The surface that the binder covered was part helix, part strand and part loop, with oily side chains lying next to polar ones. It belonged to an EthD family reductase from Rhodocyclales, possibly a single domain of that protein. The binder was a nanobody, and its residues are numbered here sequentially along the chain, not by an antibody scheme.

The target: MIKVTVMYPYVFGSRFDSEYYLCRHVPMVKKLLGDDLKRIDVDFGLVVDGCMQPEFSVMGHLHFESVEAFKASFGPHADMIQGDIQNYTDLIPKLQVSEIRALV

The starting nanobody: QVQLVESGGGLVQAGGSLRLSCTASGYTFSSYILAWYRQAPGKERELVAAIASGGITTYADSVKGRFTISRDNTKNTVSLQMDSLKPEDTAVYYCNAFLLDLDDLKFLNFWGQGTQVTVSS

Predicted complex (target, then binder):
Amino acid sequence: MIKVTVMYPYVFGSRFDSEYYLCRHVPMVKKLLGDDLKRIDVDFGLVVDGCMQPEFSVMGHLHFESVEAFKASFGPHADMIQGDIQNYTDLIPKLQVSEIRALV
Amino acid sequence: QVQLVESGGGLVQAGGSLRLSCTASGYTFSSYILAWYRQAPGKERELVAAIASGGITTYADSVKGRFTISRDNTKNTVSLQMDSLKPEDTAVYYCNAFLLDLDDLKFLNFWGQGTQVTVSS
């Protein structure tokens, strides 16, 4: 099981439309990817008292069986999914692919 | 290095038109999302328009109905037709190309150097 994390850097004054992202973009991604998308979690960065702003304001975590499964599932829909980003943010996201390891 | 080169900027009177063009050299952007951003003095850079490889377009509310983005993948270009120009459209306009690279598993993001658009009243 792997996780694809899409991270939106914190930039003061930048636009991120959380309602569109949660209510329009994420549901569209779930519909397009279907059963290949095993789980999706969305995190919003917190400002903790006495701490600096979060490095990332929003993170989307998409779970797949494998990197190959991610590429095969996402590839046919890449244009539609990526083309929707500008509808909710001016930010350019970063990506990390990670192996999910359970603690024993 | 990828180079994006903007052209077509200049001085125009309010109500006039300009057509911006951006050409990539030494690289193909047929799968990229292509966009125009602008930055006025003392303001943050903002999205003006974007076009996906399949032709889906997005426009800022301030330019909707006046600006038209288009792409020509055979010429490796993206264009912005700007009609009914207003003094508030004065800015440096930047070409942008953006893609999730499935081979390297990272987002690729390229910027041009910008072209000045000045709209006089």

At the outset, the binder's CDR3 lay across the target's helical Phe70 and Phe74 and a neighbouring patch around Pro93 and Leu95. Its CDR2 met the target's Asp79 and Gln86.

Every structure and every change in binding came from a computational model that assessed predicted interfaces; nothing was measured. Each variant was made by mutating the best nanobody so far, the incumbent, and was compared with it.

## Variant 1: F98D, L102F, K106R

Together, F98D, L102F and K106R seemed, in the model, to diminish affinity sharply. No reliable pose emerged. In CDR3, Phe98 had rested on the target's Ile85, Ile92 and Pro93, and Leu102 on its Phe70 and Phe74, while Lys106 had no steady partner. A charge on the first greasy patch or a ring crowding the second could have been responsible.

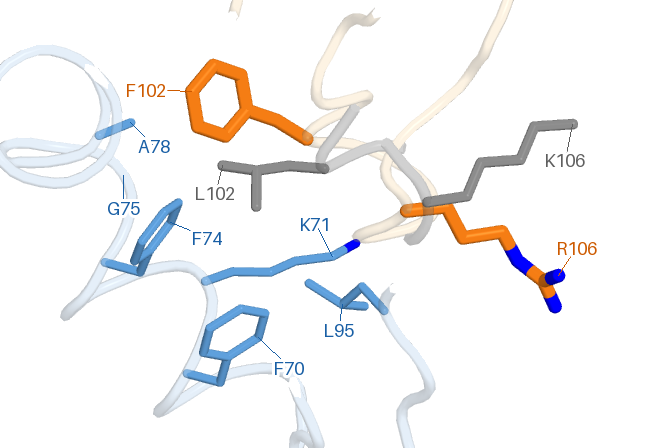
L102F and K106R near the target's Phe70, Phe74 and Leu95, with old side chains gray, new ones orange and target residues blue. Throughout, dashed lines are the polar contacts of just the one model drawn; only those that persist from model to model count as bonds in the text.

## Variant 2: T58N, F98M, N109F

The complex bearing T58N, F98M and N109F was predicted to be looser than the incumbent's. In CDR2, Asn58 traded packing on the target's Gln86 for a hydrogen bond to its Asn87. Met98 kept the target's Ile85 and reached Gln82 but left Ile92 and Pro93, while Phe109 found no partner beyond Ile92. No single mutation could be blamed.

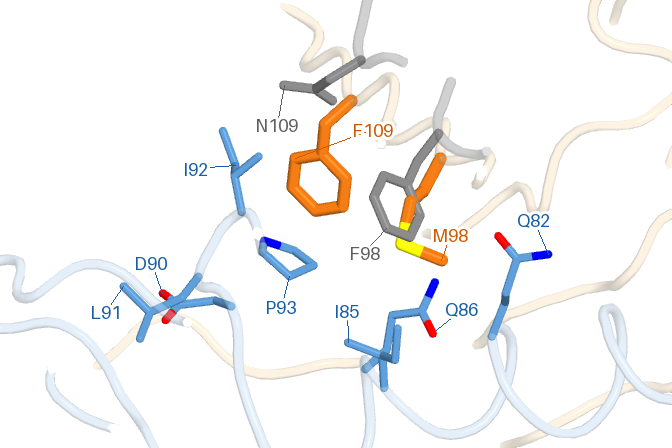
F98M and N109F beside the target's Gln82, Ile85, Ile92 and Pro93.

## Variant 3: I33W, F98W, N109S

The combination of I33W, F98W and N109S was classed as affinity-reducing in the prediction. Both tryptophans leaned on the target's Gln82 and Gln86, with Trp98 leaving Ile92 and Pro93; Ser109 stayed on Ile92. The binder's Phe107 also lost the target's Val6. Two large rings sharing one stretch of helix may have nudged the binder aside.

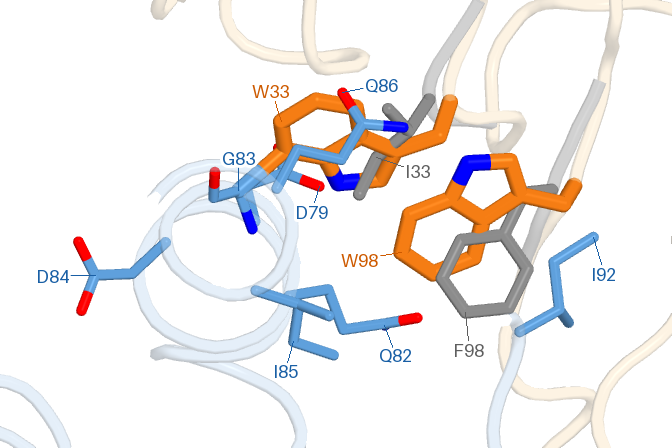
I33W and F98W near the target's Gln82, Gly83, Ile85 and Gln86.

## Variant 4: A50P, G55F, I56Y, F107Y

With A50P, G55F, I56Y and F107Y, the binder's predicted hold loosened. Pro50 still sat on the target's Gln86, but the new CDR2 rings at 55 and 56 found no stable contact. Tyr107 lost the target's Val6, perhaps because a hydroxyl suited that nonpolar spot poorly.

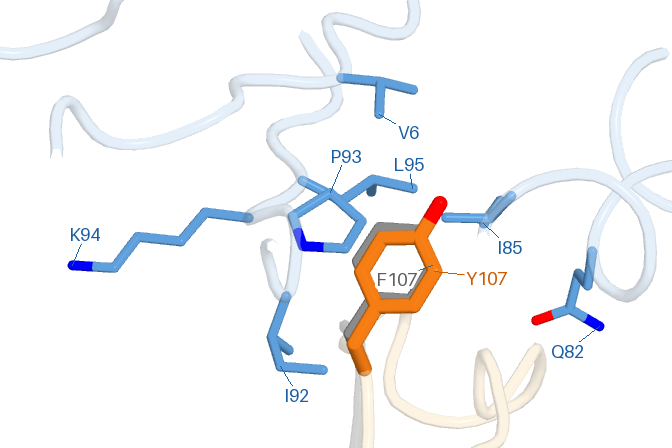
F107Y among the target's Val6, Pro93, Lys94 and Leu95.

## Variant 5: T58L, L100I, L102F

T58L, L100I and L102F seemed to diminish predicted affinity greatly. The model could not place this variant with confidence. Thr58 had packed on the target's Gln86, and the two CDR3 leucines had covered its Phe70, Phe74 and Leu95 while making backbone-mediated hydrogen bonds to Gln82 and Lys71. The replacements were all hydrophobic, which suggested that shape mattered too.

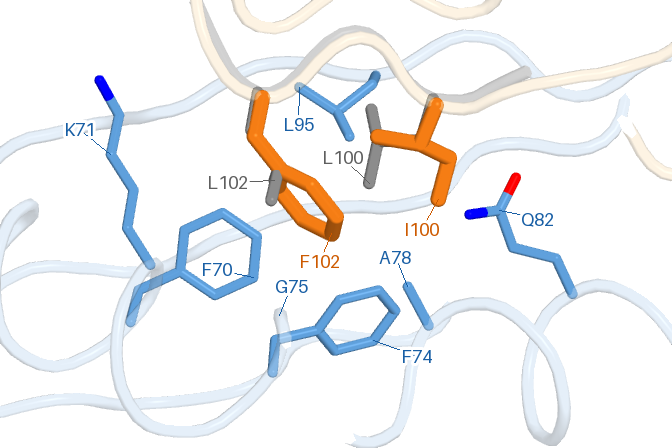
L100I and L102F by the target's Phe70, Phe74, Gln82 and Leu95.

## Variant 6: G55L, T58R, F107Y, N109D

With G55L, T58R, F107Y and N109D, the modelled complex was likely looser than the incumbent's. Leu55 found no steady partner, Arg58 shifted from the target's Gln86 to Asn87, and Asp109 put a charge against its oily Ile92. Tyr107 again lost the target's Val6, though that mutation was never tested alone.

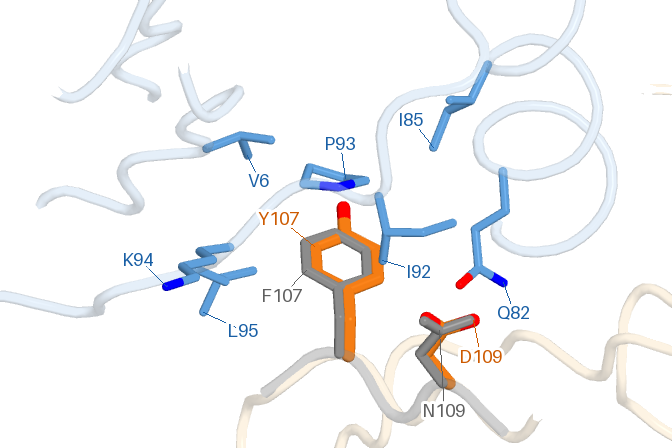
F107Y and N109D near the target's Val6, Ile92, Pro93 and Leu95.

## Variant 7: S31R, F98W, K106E

The set S31R, F98W and K106E was classed as affinity-enhancing in the prediction, and became the incumbent. In CDR1, Ser31 had made no lasting contact, but the long, positive Arg31 formed a salt bridge with the target's Asp79. Trp98 kept the old phenylalanine's partners, and Glu106 only grazed the target's Leu95.

The binder's Ser53 and Gly54 gave up backbone hydrogen bonds to Asp79, while its framework Tyr37 and Leu47 engaged the target's Asp90. The salt bridge was a plausible source of the gain, but the three mutations arrived together.

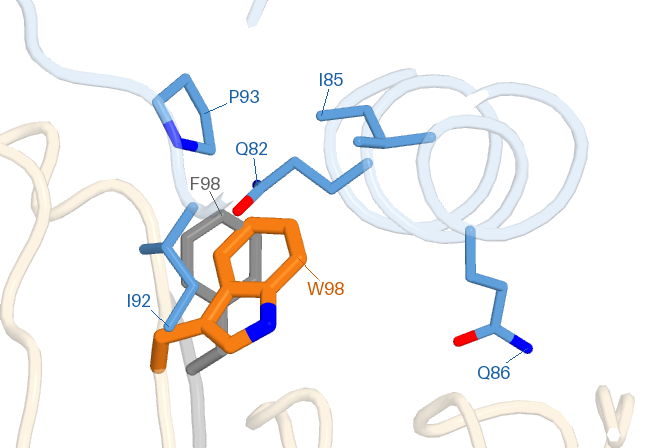
F98W beside the target's Ile85, Ile92 and Pro93.

## Variant 8: I33H, L102E, E106V, N109M

With I33H, L102E, E106V and N109M, the predicted hold loosened drastically. No trustworthy pose remained. Ile33 had lain on the target's Gln82, Glu106 had brushed Leu95, and Asn109 had met Ile92. The clearest chemical suspect was Glu102, which put a charge where leucine had covered the target's Phe70 and Phe74.

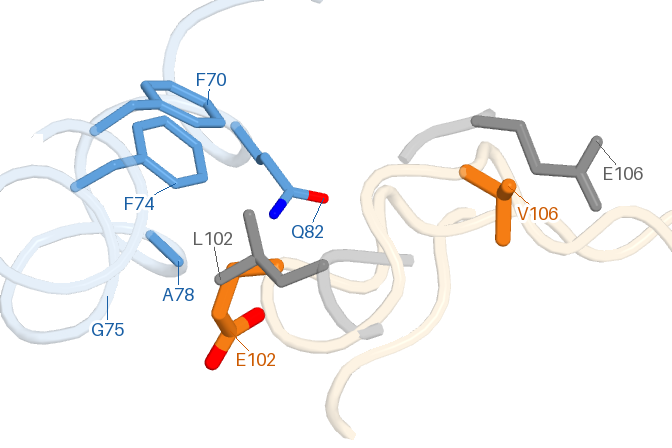
L102E and E106V with the target's Phe70, Phe74 and Gln82.

## Variant 9: W98L

W98L alone seemed to enhance predicted affinity, and was carried forward. Tryptophan had packed on the target's Ile85, Ile92 and Pro93, whereas leucine merely skimmed that area. However, the binder's Phe107 now reached Ile85, and its Ile33 and Leu47 regained the target's Gly83 and Gln86. A smaller hydrophobic side chain may have let its neighbours settle closer.

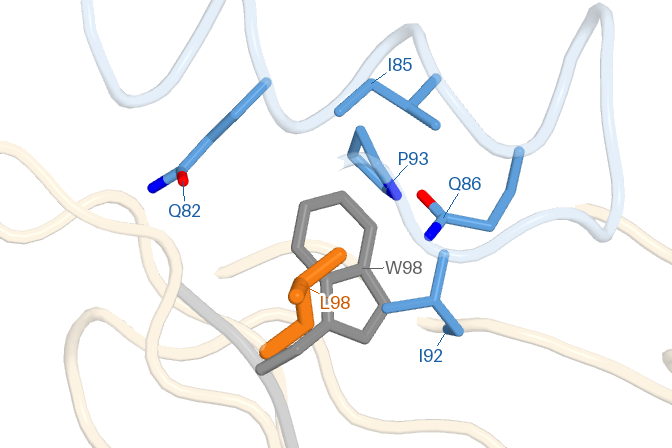
W98L near the target's Ile85, Gln86, Ile92 and Pro93.

## Variant 10: F107S

The complex bearing F107S was predicted to be far looser than the incumbent's. The model found no convincing arrangement for it. Phe107 had spanned the target's Val6, Ile85, Pro93, Lys94 and Leu95. A small polar serine could hardly fill that space, so this single mutation pointed to the ring as an anchor.

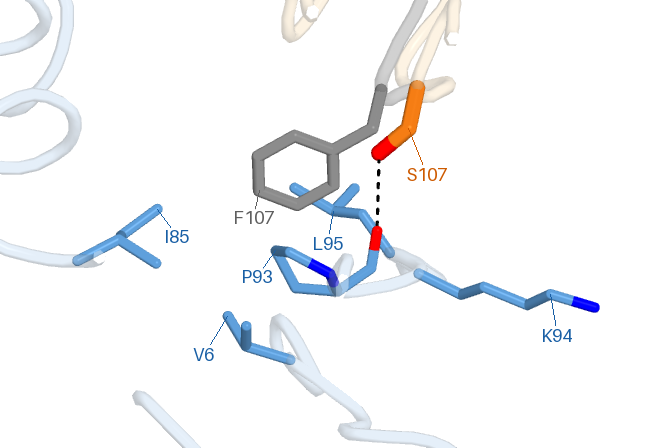
F107S among the target's Val6, Ile85, Pro93 and Leu95.

## Variant 11: L99T

L99T fell into the predicted affinity-reducing class. In CDR3, leucine had only brushed the target's Gln82, and threonine hydrogen-bonded to it. Yet the binder's Arg31 lost its salt bridge, and Phe107 lost the target's Val6 and Ile85. The new bond apparently did not repay those losses.

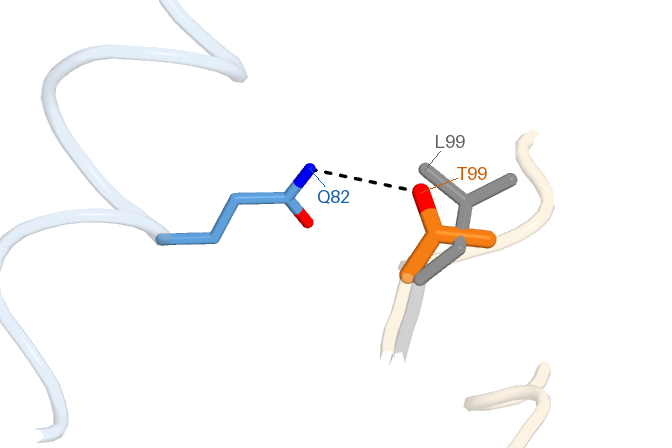
L99T next to the target's Gln82.

## Variant 12: R31Y

With R31Y, the binder's predicted hold loosened a great deal. Uncharged tyrosine could not replace the salt bridge to the target's Asp79, and made no steady contact. The binder's Ser53 and Gly54 returned to Asp79, but its framework let go of the target's Asp90 and Phe12. Arginine thus appeared to support the seating of the whole binder.

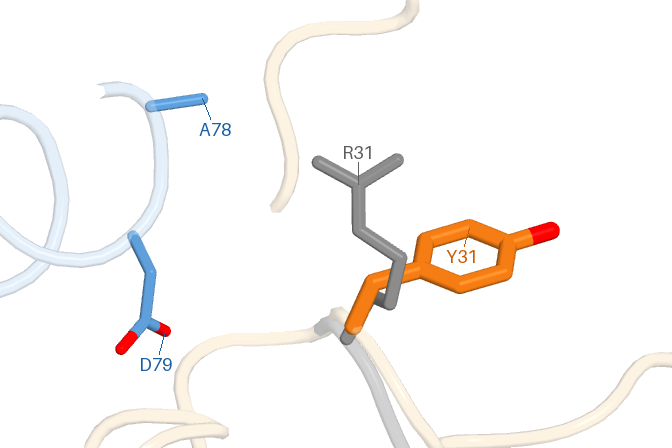
R31Y beside the target's Ala78 and Asp79.

## Variant 13: L98R, L99F, L102F, E106Y

L98R, L99F, L102F and E106Y seemed to cut predicted affinity steeply. The pose could not be resolved. Of these CDR3 residues, only Leu102 had been firmly engaged, on the target's Phe70 and Phe74, and all four grew bulkier. Every variant containing L102F had lost its pose, though always with other mutations present.

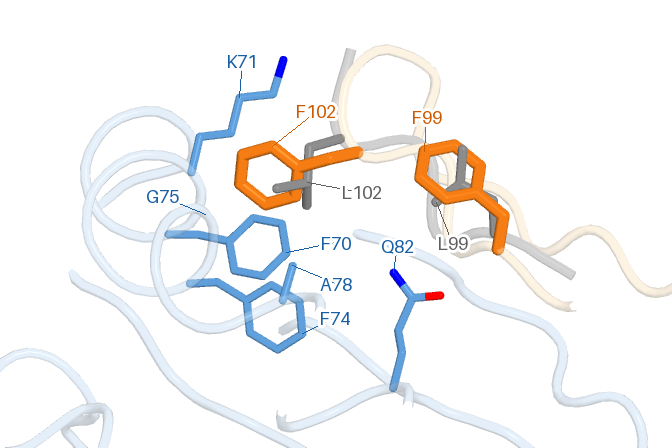
L99F and L102F near the target's Phe70, Phe74 and Gln82.

## Variant 14: R31Y, N96L, L105M, N109Q

The complex carrying R31Y, N96L, L105M and N109Q was expected to be much looser than the incumbent's. Tyr31 rested on the target's Ala78, without the salt bridge. Met105 preserved the packing on the target's Phe70, Lys71 and Val97, while Leu96 and Gln109 met Ile92 much as before. R31Y had been costly alone and might have sufficed here.

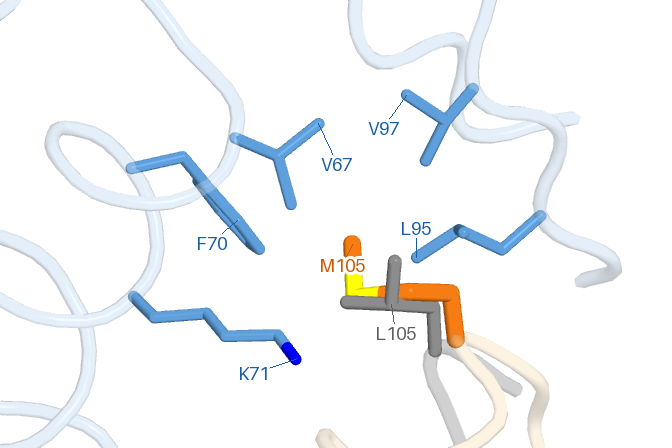
L105M against the target's Phe70, Lys71 and Val97.

## Variant 15: L105R

L105R was classed as strongly affinity-reducing in the prediction. It left no dependable pose. Leu105 had nestled against the target's Phe70, Lys71 and Val97. Arginine presumably brought a positive charge into a mostly greasy site that already had a lysine beside it.

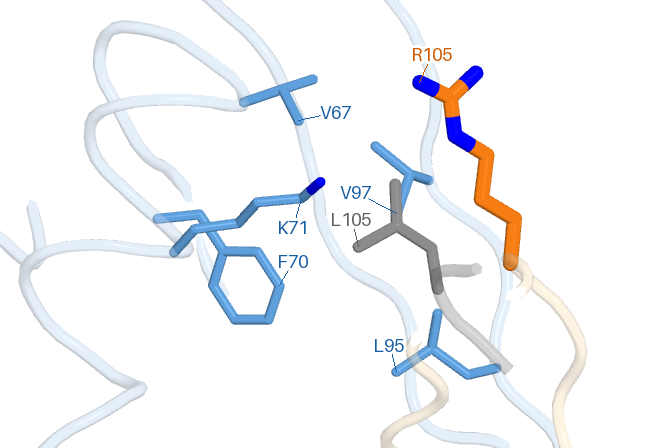
L105R, laid onto the earlier design's pose, near the target's Phe70, Lys71 and Val97.

## Variant 16: I33V, A52S, I56K, T57A

With I33V, A52S, I56K and T57A, the predicted hold tightened, and this variant became the incumbent. The smaller Val33 kept the target's Gln82 and Gln86 but released Gly83. In CDR2, Ser52 and Lys56 only grazed the target, and Ala57 had no steady contact.

Elsewhere, the binder's Arg31 added a backbone-mediated hydrogen bond to the target's Gln82, Thr58 moved from Gln86 to Asn87, and Leu102 lost Phe74. A subtle reseating may have helped, but the contacts singled out no mutation.

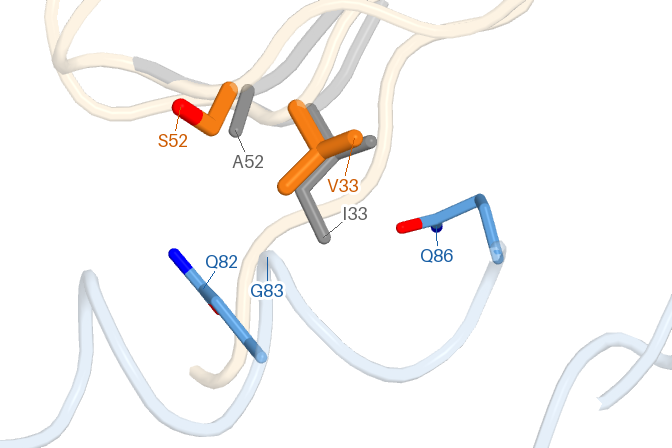
I33V and A52S by the target's Gln82, Gly83 and Gln86.

## Variant 17: R31L, L98V, L99N

R31L, L98V and L99N seemed to diminish predicted affinity heavily. Leu31 lost both of arginine's links, to the target's Asp79 and Gln82, and Val98 only skimmed Ile92. Asn99 hydrogen-bonded to the target's Gln82, but the binder's Tyr37 lost its bond to Asp90. Again, removing arginine and making position 99 polar accompanied a poorer result.

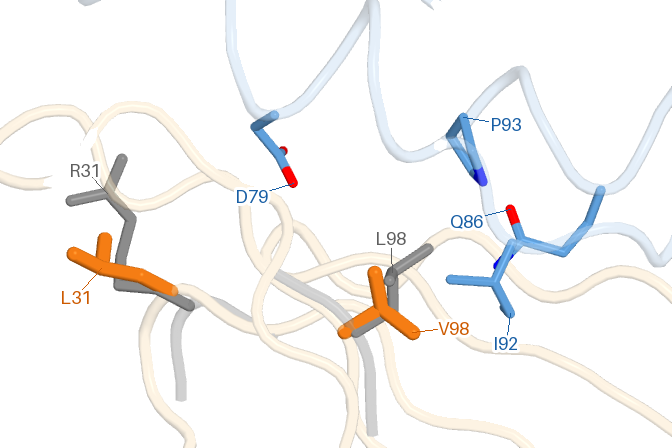
R31L and L98V with the target's Asp79, Ile92 and Pro93.

## Variant 18: A50I

The complex bearing A50I was predicted to be far looser than the incumbent's. At the base of CDR2, isoleucine packed on the target's Gln86 just as alanine had. But the binder's Val33 lost Gln86, and its Arg31 and Tyr37 lost hydrogen bonds to the target's Gln82 and Asp90. The extra bulk probably acted as a wedge.

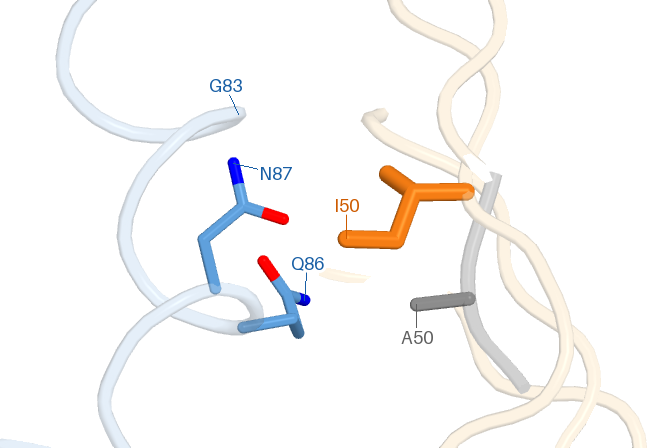
A50I near the target's Gly83, Gln86 and Asn87.

## Variant 19: L100F, E106T, F107L

The trio L100F, E106T and F107L was classed as strongly affinity-reducing in the prediction. Phe100 extended its reach to the target's Phe70, and Thr106 had no steady partner. Leu107 kept the target's Pro93 and Leu95 but lost Val6, Ile85 and Lys94. Wider packing at 100 apparently could not offset a shrunken anchor and lost contacts elsewhere.

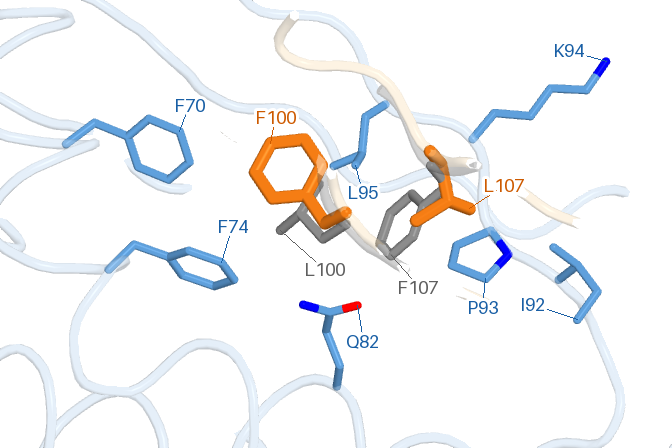
L100F and F107L near the target's Phe70, Phe74, Pro93 and Leu95.

## What the target wanted

The best design overall was variant 16, which carried S31R, I33V, A52S, I56K, T57A, F98L and K106E relative to the start. Its interface was modelled with confidence, and it was predicted to bind far better than the starting nanobody.

Its sequence: QVQLVESGGGLVQAGGSLRLSCTASGYTFSRYVLAWYRQAPGKERELVAAISSGGKATYADSVKGRFTISRDNTKNTVSLQMDSLKPEDTAVYYCNALLLDLDDLEFLNFWGQGTQVTVSS

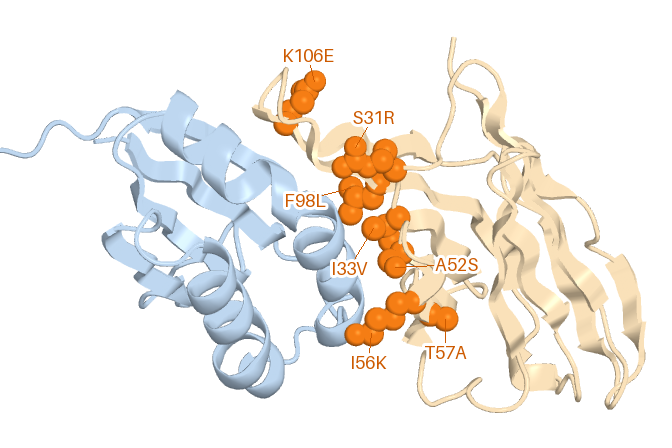
The final complex, with the target pale blue, the binder pale orange and side chains that differ from the start as orange spheres.

The predictions favored a hydrophobic CDR3, with leucines at 100, 102 and 105 over the target's Phe70, Phe74, Leu95 and Val97, and Phe107 filling the patch from Val6 to Pro93. Single mutations supported positions 105 and 107; the evidence for 100 and 102 came only from combinations. At the polar end of the site, they favored Arg31 paired with the target's Asp79, along with framework Tyr37 and Leu47 on its Asp90.

Between these anchors, modest side chains fared best: alanine at 50, leucine rather than tryptophan at 98, and leucine rather than threonine at 99. The things to avoid were charge on the greasy patch, loss of the ring at 107 or the arginine at 31, and added bulk against the target's Gln86. A new contact was favored only when the rest of the interface could afford it.